# Mutating a Minibinder Against a Plasmid Stabilization Protein

The target was a plasmid stabilization protein from Halobacteria, possibly a single domain of it.

Target sequence: MSQVSRRAYLSRSVLAVVGFVGLSGCSGAPEANSGTTETDGETPTATVSVGPDGEFVFTPGTDEPLTITAGTEVTFVWESDNHNIVVGNQPEGANWEGTPGDESELYDEGYTYEHTFDVPGEYHYWCEPHKSVGMIADIVVEA

Starting binder: AKKAAKKKKKKKKKGGKLTADDYDEVYDDFIEELEAEGQEYNPDGRVTNPETRRINQKILKKVVAKYLAAKA

Co-folded model of the target and the binder:
């Protein structure tokens, strides 16, 4: 059962989130609009496309962070095959586990996954098999 | 024998496309191809330039397609 070195190989990148704070100012693509951010009054919601058009990205999330308020339920919608959500850095008190299973469990087009982000802070996550080609993303949860 | 330890071994067949183990094998070739095309391997995914990201993803897709063809 301890064949972890194979799967850990894909996640060998040390989670040294140390120098990540310098990312502010990354504003390139207005295309990934977050028009799903509704007016308040009810539980706020947002939608993230996972691998749209077969591109290895989270939209929004990869090109620019998804910014939401605490209590927002985010629905991740798989638009292509072979993706998962593996969680790296997250705020103290947050317990986001990503998709079910470990980093070897992949999901295909049509899968949906929901999570409500209650703890303010920054969340960093990725798709394990596509991490090294930039399928990484951030969510910023504001109080 | 096939009850507890093996019950989960076959769960990876649900994707039908590629498993994590398949990607482990693909990545050796992917890294070689990256270097041949003048790209760097970024295990942390710090490919913040969208153009570089697209190039790297095309390379991975090419290597995956080759792997799938050989596997079939």
């Amino acid at each position: 059962m301890s064949q972890v070195s194979r799967r850990a190989y894909l996640s060998r990148s040390v989670l040294a989130v140390v120098g990540f704070v310098g990312l502010s100012g990354c504003s390139g693509a207005p295309e990934a609009n977050s028009g799903t951010t509704e007016t308040d009054g009810e539980t706020p919601t947002a939608t993230v496309s996972v691998g749209p058009d077969g591109e290895f990205v989270f939209t929004p999330g990869t090109d620019e962070p998804l910014t939401i308020t605490a209590g927002t339920e985010v629905t991740f919608v798989w638009e292509s095959d072979n993706h998962n959500i593996v969680v790296g850095n997250q705020p103290e008190g947050a317990n986001w586990e990503g998709t079910p299973g470990d980093e070897s469990e992949l999901y295909d087009e049509g899968y949906t996954y929901e999570h409500t982000f209650d703890v303010p802070g920054e969340y960093h996550y990725w798709c394990e098999p596509h991490k090294s080609v930039g399928m990484i993303a951030d969510i910023v949860v504001e109080a | 024998a096939k009850k507890a330890a093996k019950k989960k071994k076959k769960k990876k067949k649900k994707g039908g496309k590629l498993t994590a183990d398949d990607y482990d094998e693909v990545y050796d070739d992917f890294i070689e191809e990256l270097e041949a095309e003048g790209q760097e391997y970024n295990p942390d995914g710090r490919v913040t330039n969208p153009e570089t990201r697209r190039i790297n993803q095309k390379i991975l897709k090419k290597v995956v397609a080759k792997y799938l063809a050989a596997k079939a």

All structures and effects on binding were computational predictions, not measurements.

## Design 1

Val47Phe enlarged a binder loop residue that only grazed target Ser132 and Gly134. On this prediction, the mutation would make binding stronger, and the design became the current lead. The binder shifted and laid the ring against target Val133 and Gly134, probably covering surface that valine could not reach.

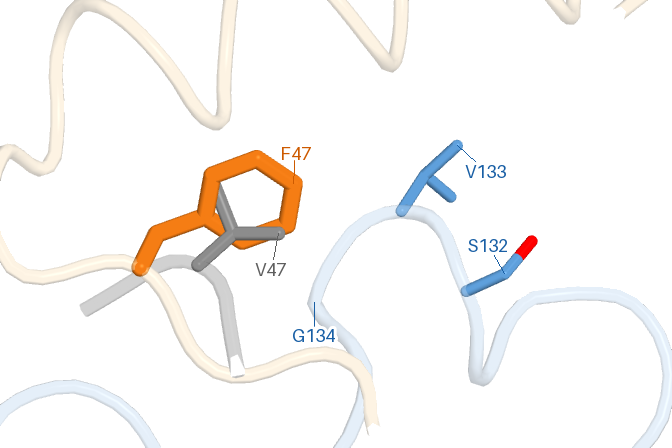
Val47Phe, with the old side chain gray, the new one orange, and target Ser132, Val133 and Gly134 blue. Dashes in these pictures mark polar contacts in a single prediction; the description keeps to bonds found in a majority of the models.

## Design 2

Arg53Leu, in helix 2, replaced an arginine that formed a salt bridge with target Asp63 and touched Gly134. The mutation was predicted to destabilize the complex. Leucine met target Val133 in a shifted pose, but this apparently could not repay the lost charge pair and the lost hydrogen bond from binder Gln57 to target Phe56.

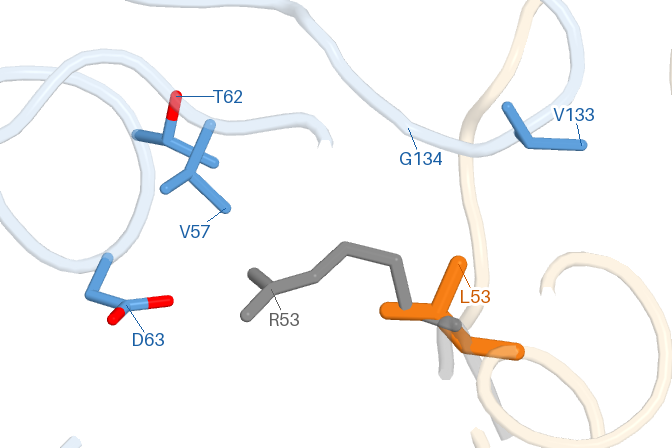
Arg53Leu near target Asp63, Val133 and Gly134.

## Design 3

Phe47Ile exchanged the loop ring lying on target Val133 and Gly134 for a branched side chain. The modelled binder performed like the current lead, which was retained. Isoleucine kept the Val133 contact, and a shift brought binder Arg53 against target Val57, perhaps offsetting the smaller footprint.

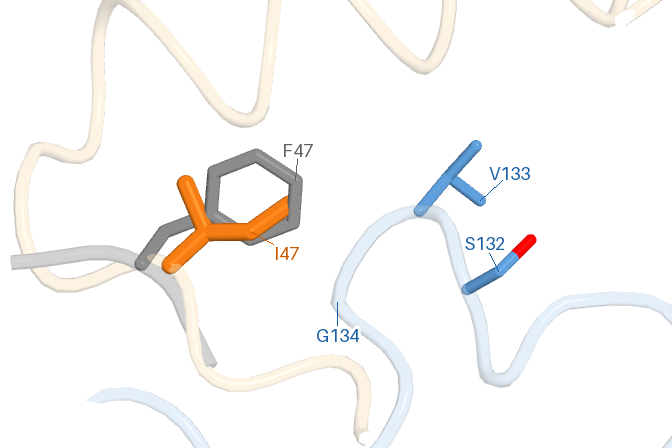
Phe47Ile beside target Ser132, Val133 and Gly134.

## Design 4

Phe47His put a polar ring at the same position over target Val133 and Gly134. Binding was predicted to weaken. Histidine touched Val133 and hydrogen-bonded to the target Ser132 backbone, suggesting that nonpolar packing was worth more here than an added polar bond.

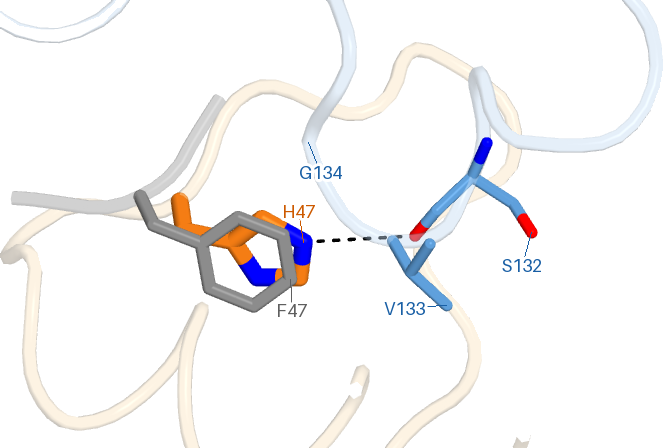
Phe47His beside target Ser132, Val133 and Gly134.

## Design 5

Tyr27Phe and Phe30Glu in helix 1 accompanied the loop mutations Asn42Gly and Arg46Glu. Tyr27 had hydrogen-bonded to target Ser132 and the Pro129 backbone, Phe30 had rested on target Val133, and the loop residues had made only glancing contact. The set was predicted to destabilize the complex severely, and no reliable pose emerged. A charge beside nonpolar Val133 may have contributed, though no mutation was isolated.

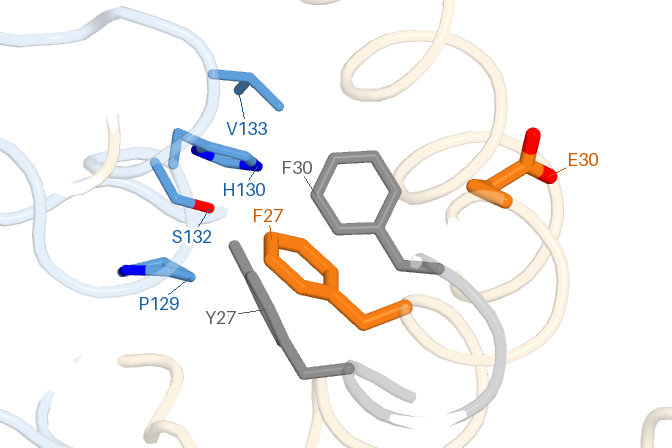
Tyr27Phe and Phe30Glu, overlaid on the earlier pose, with target Pro129, Ser132 and Val133.

## Design 6

Lys11Gln, Phe30Trp, Asn56Thr and Lys61Tyr came together. Loop residue Lys11 had no steady partner, Phe30 and helix 2 residue Asn56 touched target Val133, and Lys61, also in helix 2, contacted target Gly54 and Phe56. In the prediction, the binder fell far below the current lead. It could not be placed with confidence, leaving the cause unresolved.

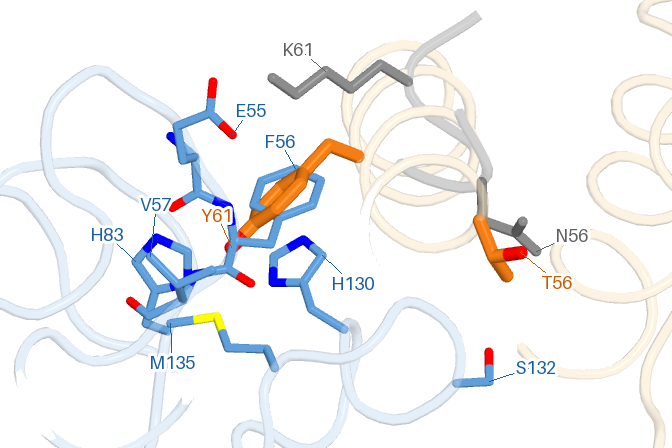
Lys61Tyr and Asn56Thr, overlaid on the earlier pose, with target Glu55, Phe56 and Ser132.

## Design 7

Gly45Tyr added a ring where the binder loop skimmed target Lys131, Ser132, Gly134 and Ile136. On this prediction, binding would be weaker. The pose moved, and tyrosine covered target Ser132, Val133 and Gly134 while binder Phe47 lost its packing. The two rings probably competed for one patch.

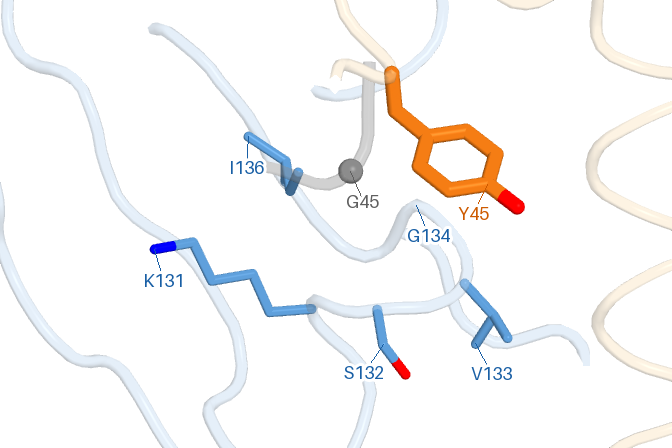
Gly45Tyr with target Ser132, Val133 and Gly134.

## Design 8

Arg46Gln neutralized a loop residue that brushed target His124 and Ile136. The computed outcome was a less stable complex. Glutamine settled against Ile136, and target Ser132 hydrogen-bonded to binder Tyr41 and the Pro43 backbone instead of Tyr27. Either that exchange or the lost charge may have been costly.

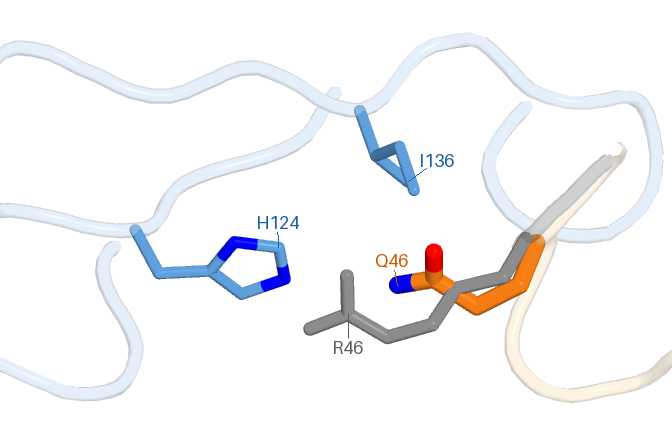
Arg46Gln beside target His124 and Ile136.

## Design 9

Lys12Val altered a loop residue without lasting target contact. The binder was predicted to match the current lead, and the mutation was not kept. Although the pose shifted, valine also found no partner, consistent with a position outside the interface.

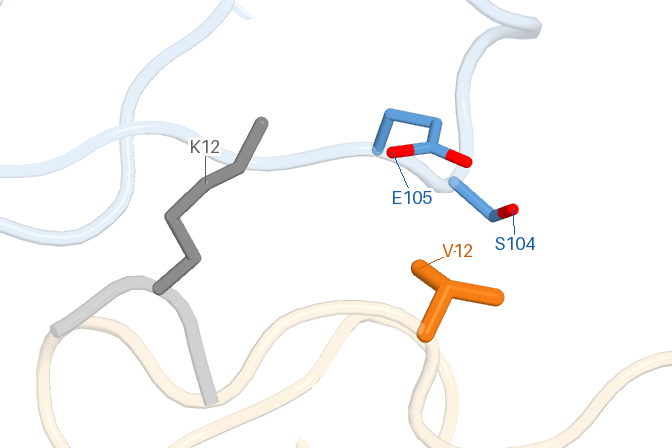
Lys12Val, with the old binder overlaid on the new pose, and target Ser104 and Glu105.

## Design 10

Arg53Asp reversed the helix 2 charge paired with target Asp63. Predicted binding was far weaker, with no dependable pose. Repulsion between the two carboxylates would explain why aspartate fared worse than neutral leucine had.

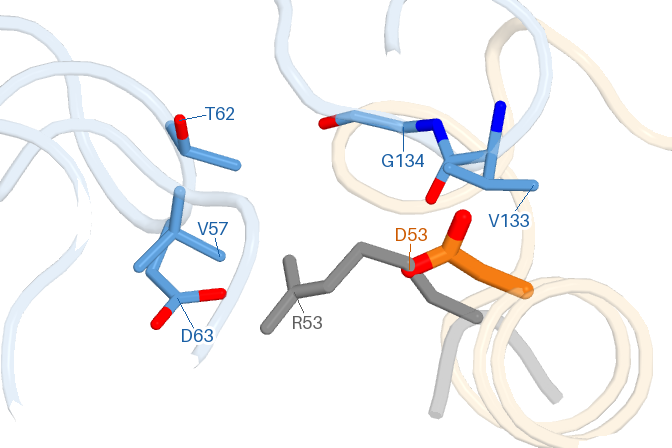
Arg53Asp, overlaid on the earlier pose, near target Asp63 and Gly134.

## Design 11

Lys11Glu, away from the interface, joined Tyr27Asn and the helix 2 mutations Gln57Met and Leu60His. Tyr27 had bonded to target Pro129 and Ser132, Gln57 had bonded to the backbone of target Phe56 and Val133, and Leu60 had touched Val133. Together they greatly destabilized the modelled complex. In the shifted pose, Asn27 kept the Ser132 bond but not the Pro129 bond, Met57 lay on target Glu55 and Phe56, and His60 stayed on Val133. The lost backbone hydrogen bonds were one plausible cause.

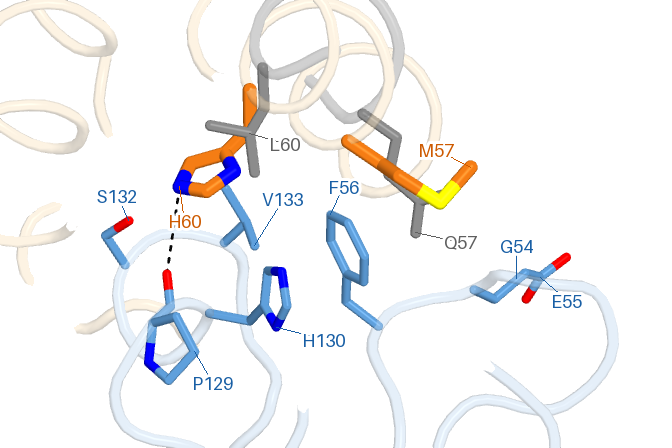
Gln57Met and Leu60His, with the old binder overlaid on the new pose, near target Phe56 and Val133.

## Design 12

Ala1Ser changed the binder's first residue, which had no steady target contact. The binder was predicted to outperform the current lead and replaced it, carrying Phe47 forward. Serine made no steady contact either, so the contacts did not explain the gain.

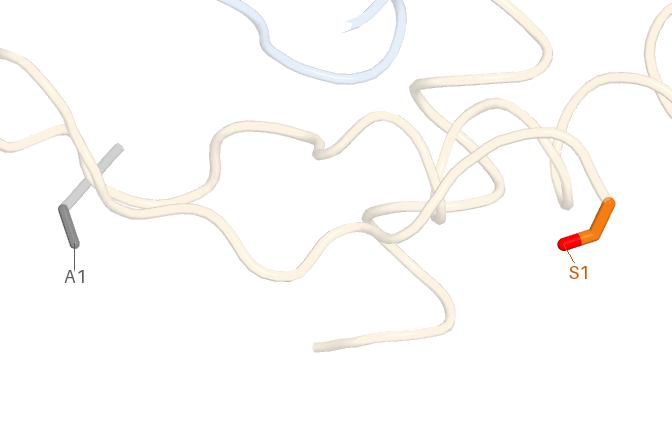
Ala1Ser, with the old binder overlaid on the new pose and no target residue close enough to draw.

## Design 13

Lys61Tyr, now alone, replaced a helix 2 residue that hydrogen-bonded to the target Gly54 backbone and leaned on Phe56. On this prediction, it would weaken binding. Both contacts survived, but the binder shifted, and its Tyr23 and Tyr27 lost hydrogen bonds to target His130 and Ser132, respectively. Accommodating the ring may have disturbed helix 1.

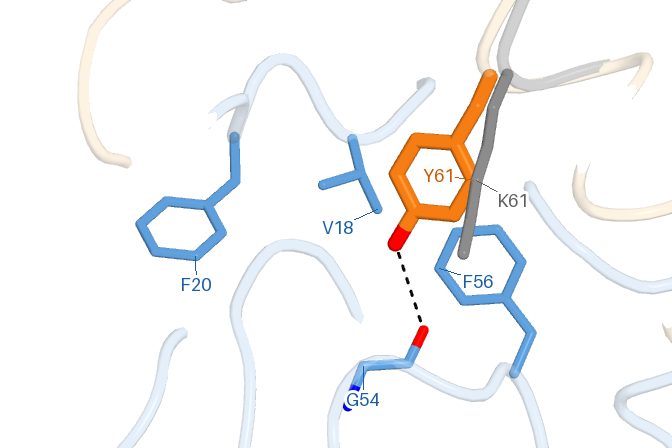
Lys61Tyr, with the old binder overlaid on the new pose, near target Gly54 and Phe56.

## Design 14

Ala4His and Lys10Ile, at loop positions without steady partners, accompanied Arg54Ser and Leu60Val in helix 2. Arg54 had formed a salt bridge with target Glu55, and Leu60 had touched target Val133. The computed complex was strongly destabilized. Val60 contacted target Phe56 and Val133 in a shifted pose, but the salt bridge disappeared, as did helix 1 hydrogen bonds to target Pro129 and His130. These losses may have added up.

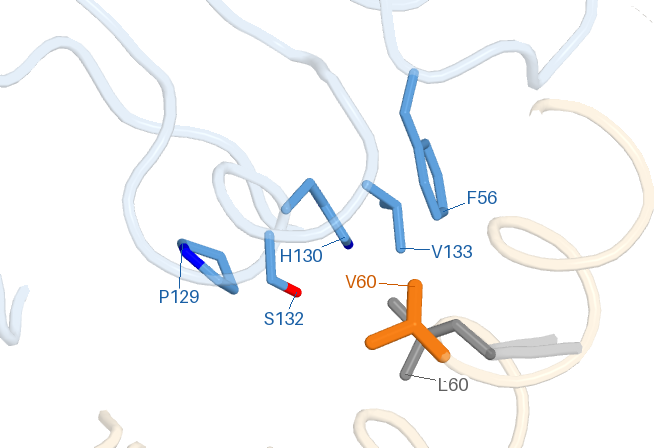
Leu60Val among target Phe56, His130 and Val133.

## Design 15

Asn56Phe enlarged a helix 2 residue resting on target Val133. The modelled binder greatly underperformed the current lead. The ring still touched Val133, but the pose moved and binder Tyr23 left target Leu106, suggesting too little room for the added bulk.

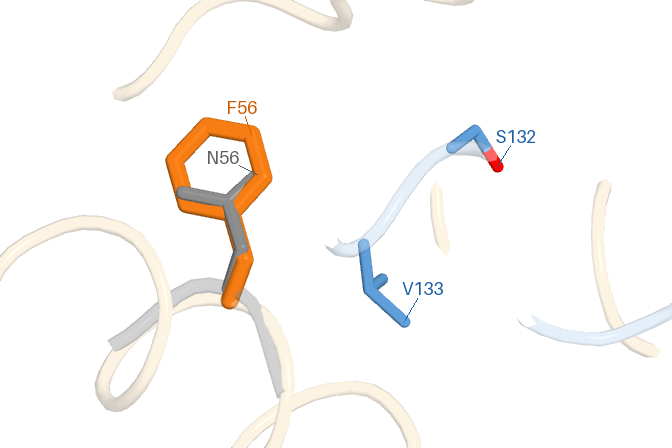
Asn56Phe beside target Ser132 and Val133.

## Design 16

Tyr23His shortened a helix 1 residue that nestled against target Asn82, Leu106, Pro129 and His130 and hydrogen-bonded to the last. Binding was expected to be weaker. In the shifted pose, histidine merely grazed Pro129, and binder Ala20 left target Ser104. The smaller ring probably could not span this surface.

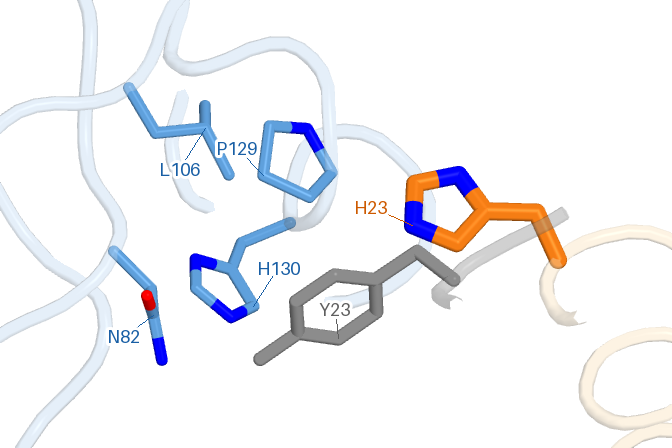
Tyr23His with target Asn82, Leu106, Pro129 and His130.

## Design 17

Tyr27Glu, Arg46Val, Pro50Lys and Leu60Phe were combined. Tyr27 had bonded to target Pro129 and Ser132, and Arg46 had brushed target His124 and Ile136. In helix 2, Pro50 had no steady partner and Leu60 touched target Val133. The set was predicted to stabilize the complex, and the design became the current lead.

Glu27 kept the Ser132 hydrogen bond, Val46 grazed Ile136, Lys50 formed a salt bridge with target Asp63, and Phe60 spread across target Phe56, His130 and Val133. Binder Tyr23 switched its hydrogen bond from target His130 to Asn82. The added charge pair and broader packing probably helped, but no single mutation could be credited.

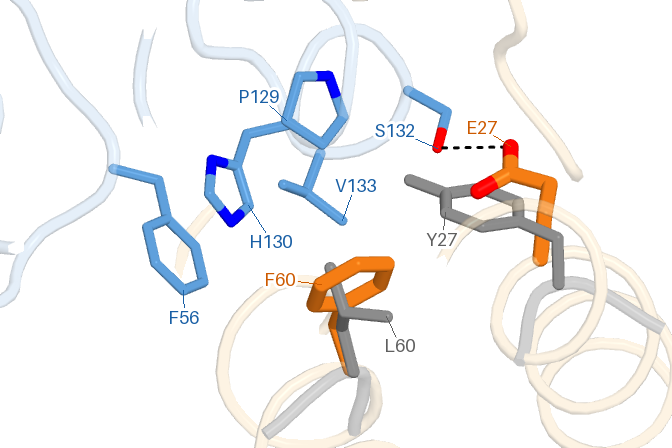
Leu60Phe and Tyr27Glu with target Phe56, His130, Ser132 and Val133.

## Design 18

Ala20Tyr in helix 1 joined Lys50Tyr, Arg54Leu and Asn56Asp in helix 2. Ala20 had touched target Ser104, Lys50 had paired with target Asp63, and Arg54 and Asn56 by now only skimmed target Glu55 and Val133, respectively. The binder was predicted to trail the current lead by a wide margin. The pose shifted and Tyr20 also reached target Glu128, but Tyr50 could not maintain the salt bridge. Making helix 2 less positive beside acidic target residues was a likely cost.

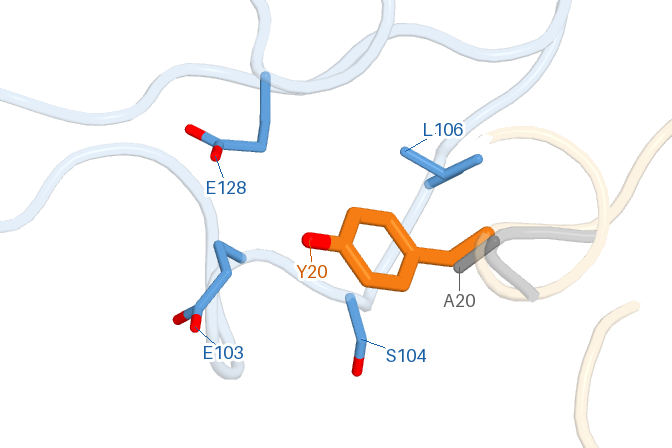
Ala20Tyr, with the old binder overlaid on the new pose, near target Ser104 and Glu128.

## Design 19

Tyr41Ser and Pro43Lys in the loop accompanied Arg54Met and Phe60Ser in helix 2. Tyr41 had rested on target Ser132, and Phe60 on target Phe56, His130 and Val133, while the other two made only marginal contact. On this prediction, binding would be far weaker, and no trustworthy pose was found. Removing two rings probably stripped away packing, although the individual effects were not separated.

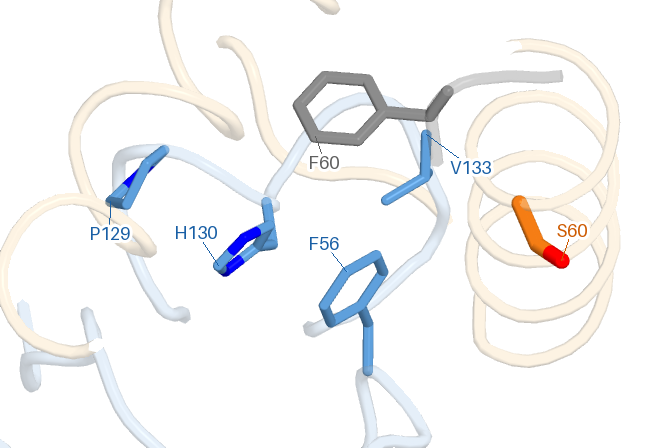
Phe60Ser, overlaid on the earlier pose, with target Phe56, His130 and Val133.

## The final design and what the predictions favored

Design 17 was the best overall, with far better predicted binding than the start and a confidently modelled interface. It carried Ala1Ser, Tyr27Glu, Arg46Val, Val47Phe, Pro50Lys and Leu60Phe.

Final binder: SKKAAKKKKKKKKKGGKLTADDYDEVEDDFIEELEAEGQEYNPDGVFTNKETRRINQKIFKKVVAKYLAAKA

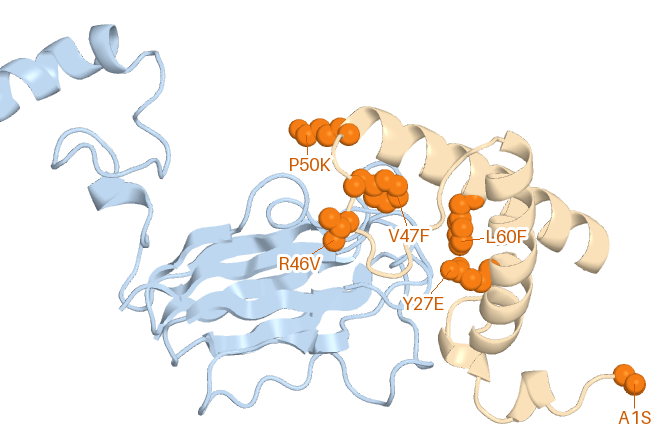
The final complex, with the target pale blue, the binder pale orange and the mutated side chains as orange spheres.

On this site, built mostly of loops, the predictions favored surrounding target Val133 with nonpolar side chains: binder Phe30, Phe60, and phenylalanine or isoleucine at 47. They also favored positive charge facing target Asp63, supplied by Arg53 and Lys50, and the broad ring of Tyr23 against target Asn82, Leu106 and Pro129. Binder Gln57 and Lys61 provided hydrogen bonds to the target backbone, while Glu27 and Tyr41 engaged target Ser132.

The predictions disfavored removing or reversing the charge at binder position 53, histidine at 23 or 47, glutamine at 46, and bulky rings at 45, 56 or 61, each of which shifted the pose and cost contacts elsewhere.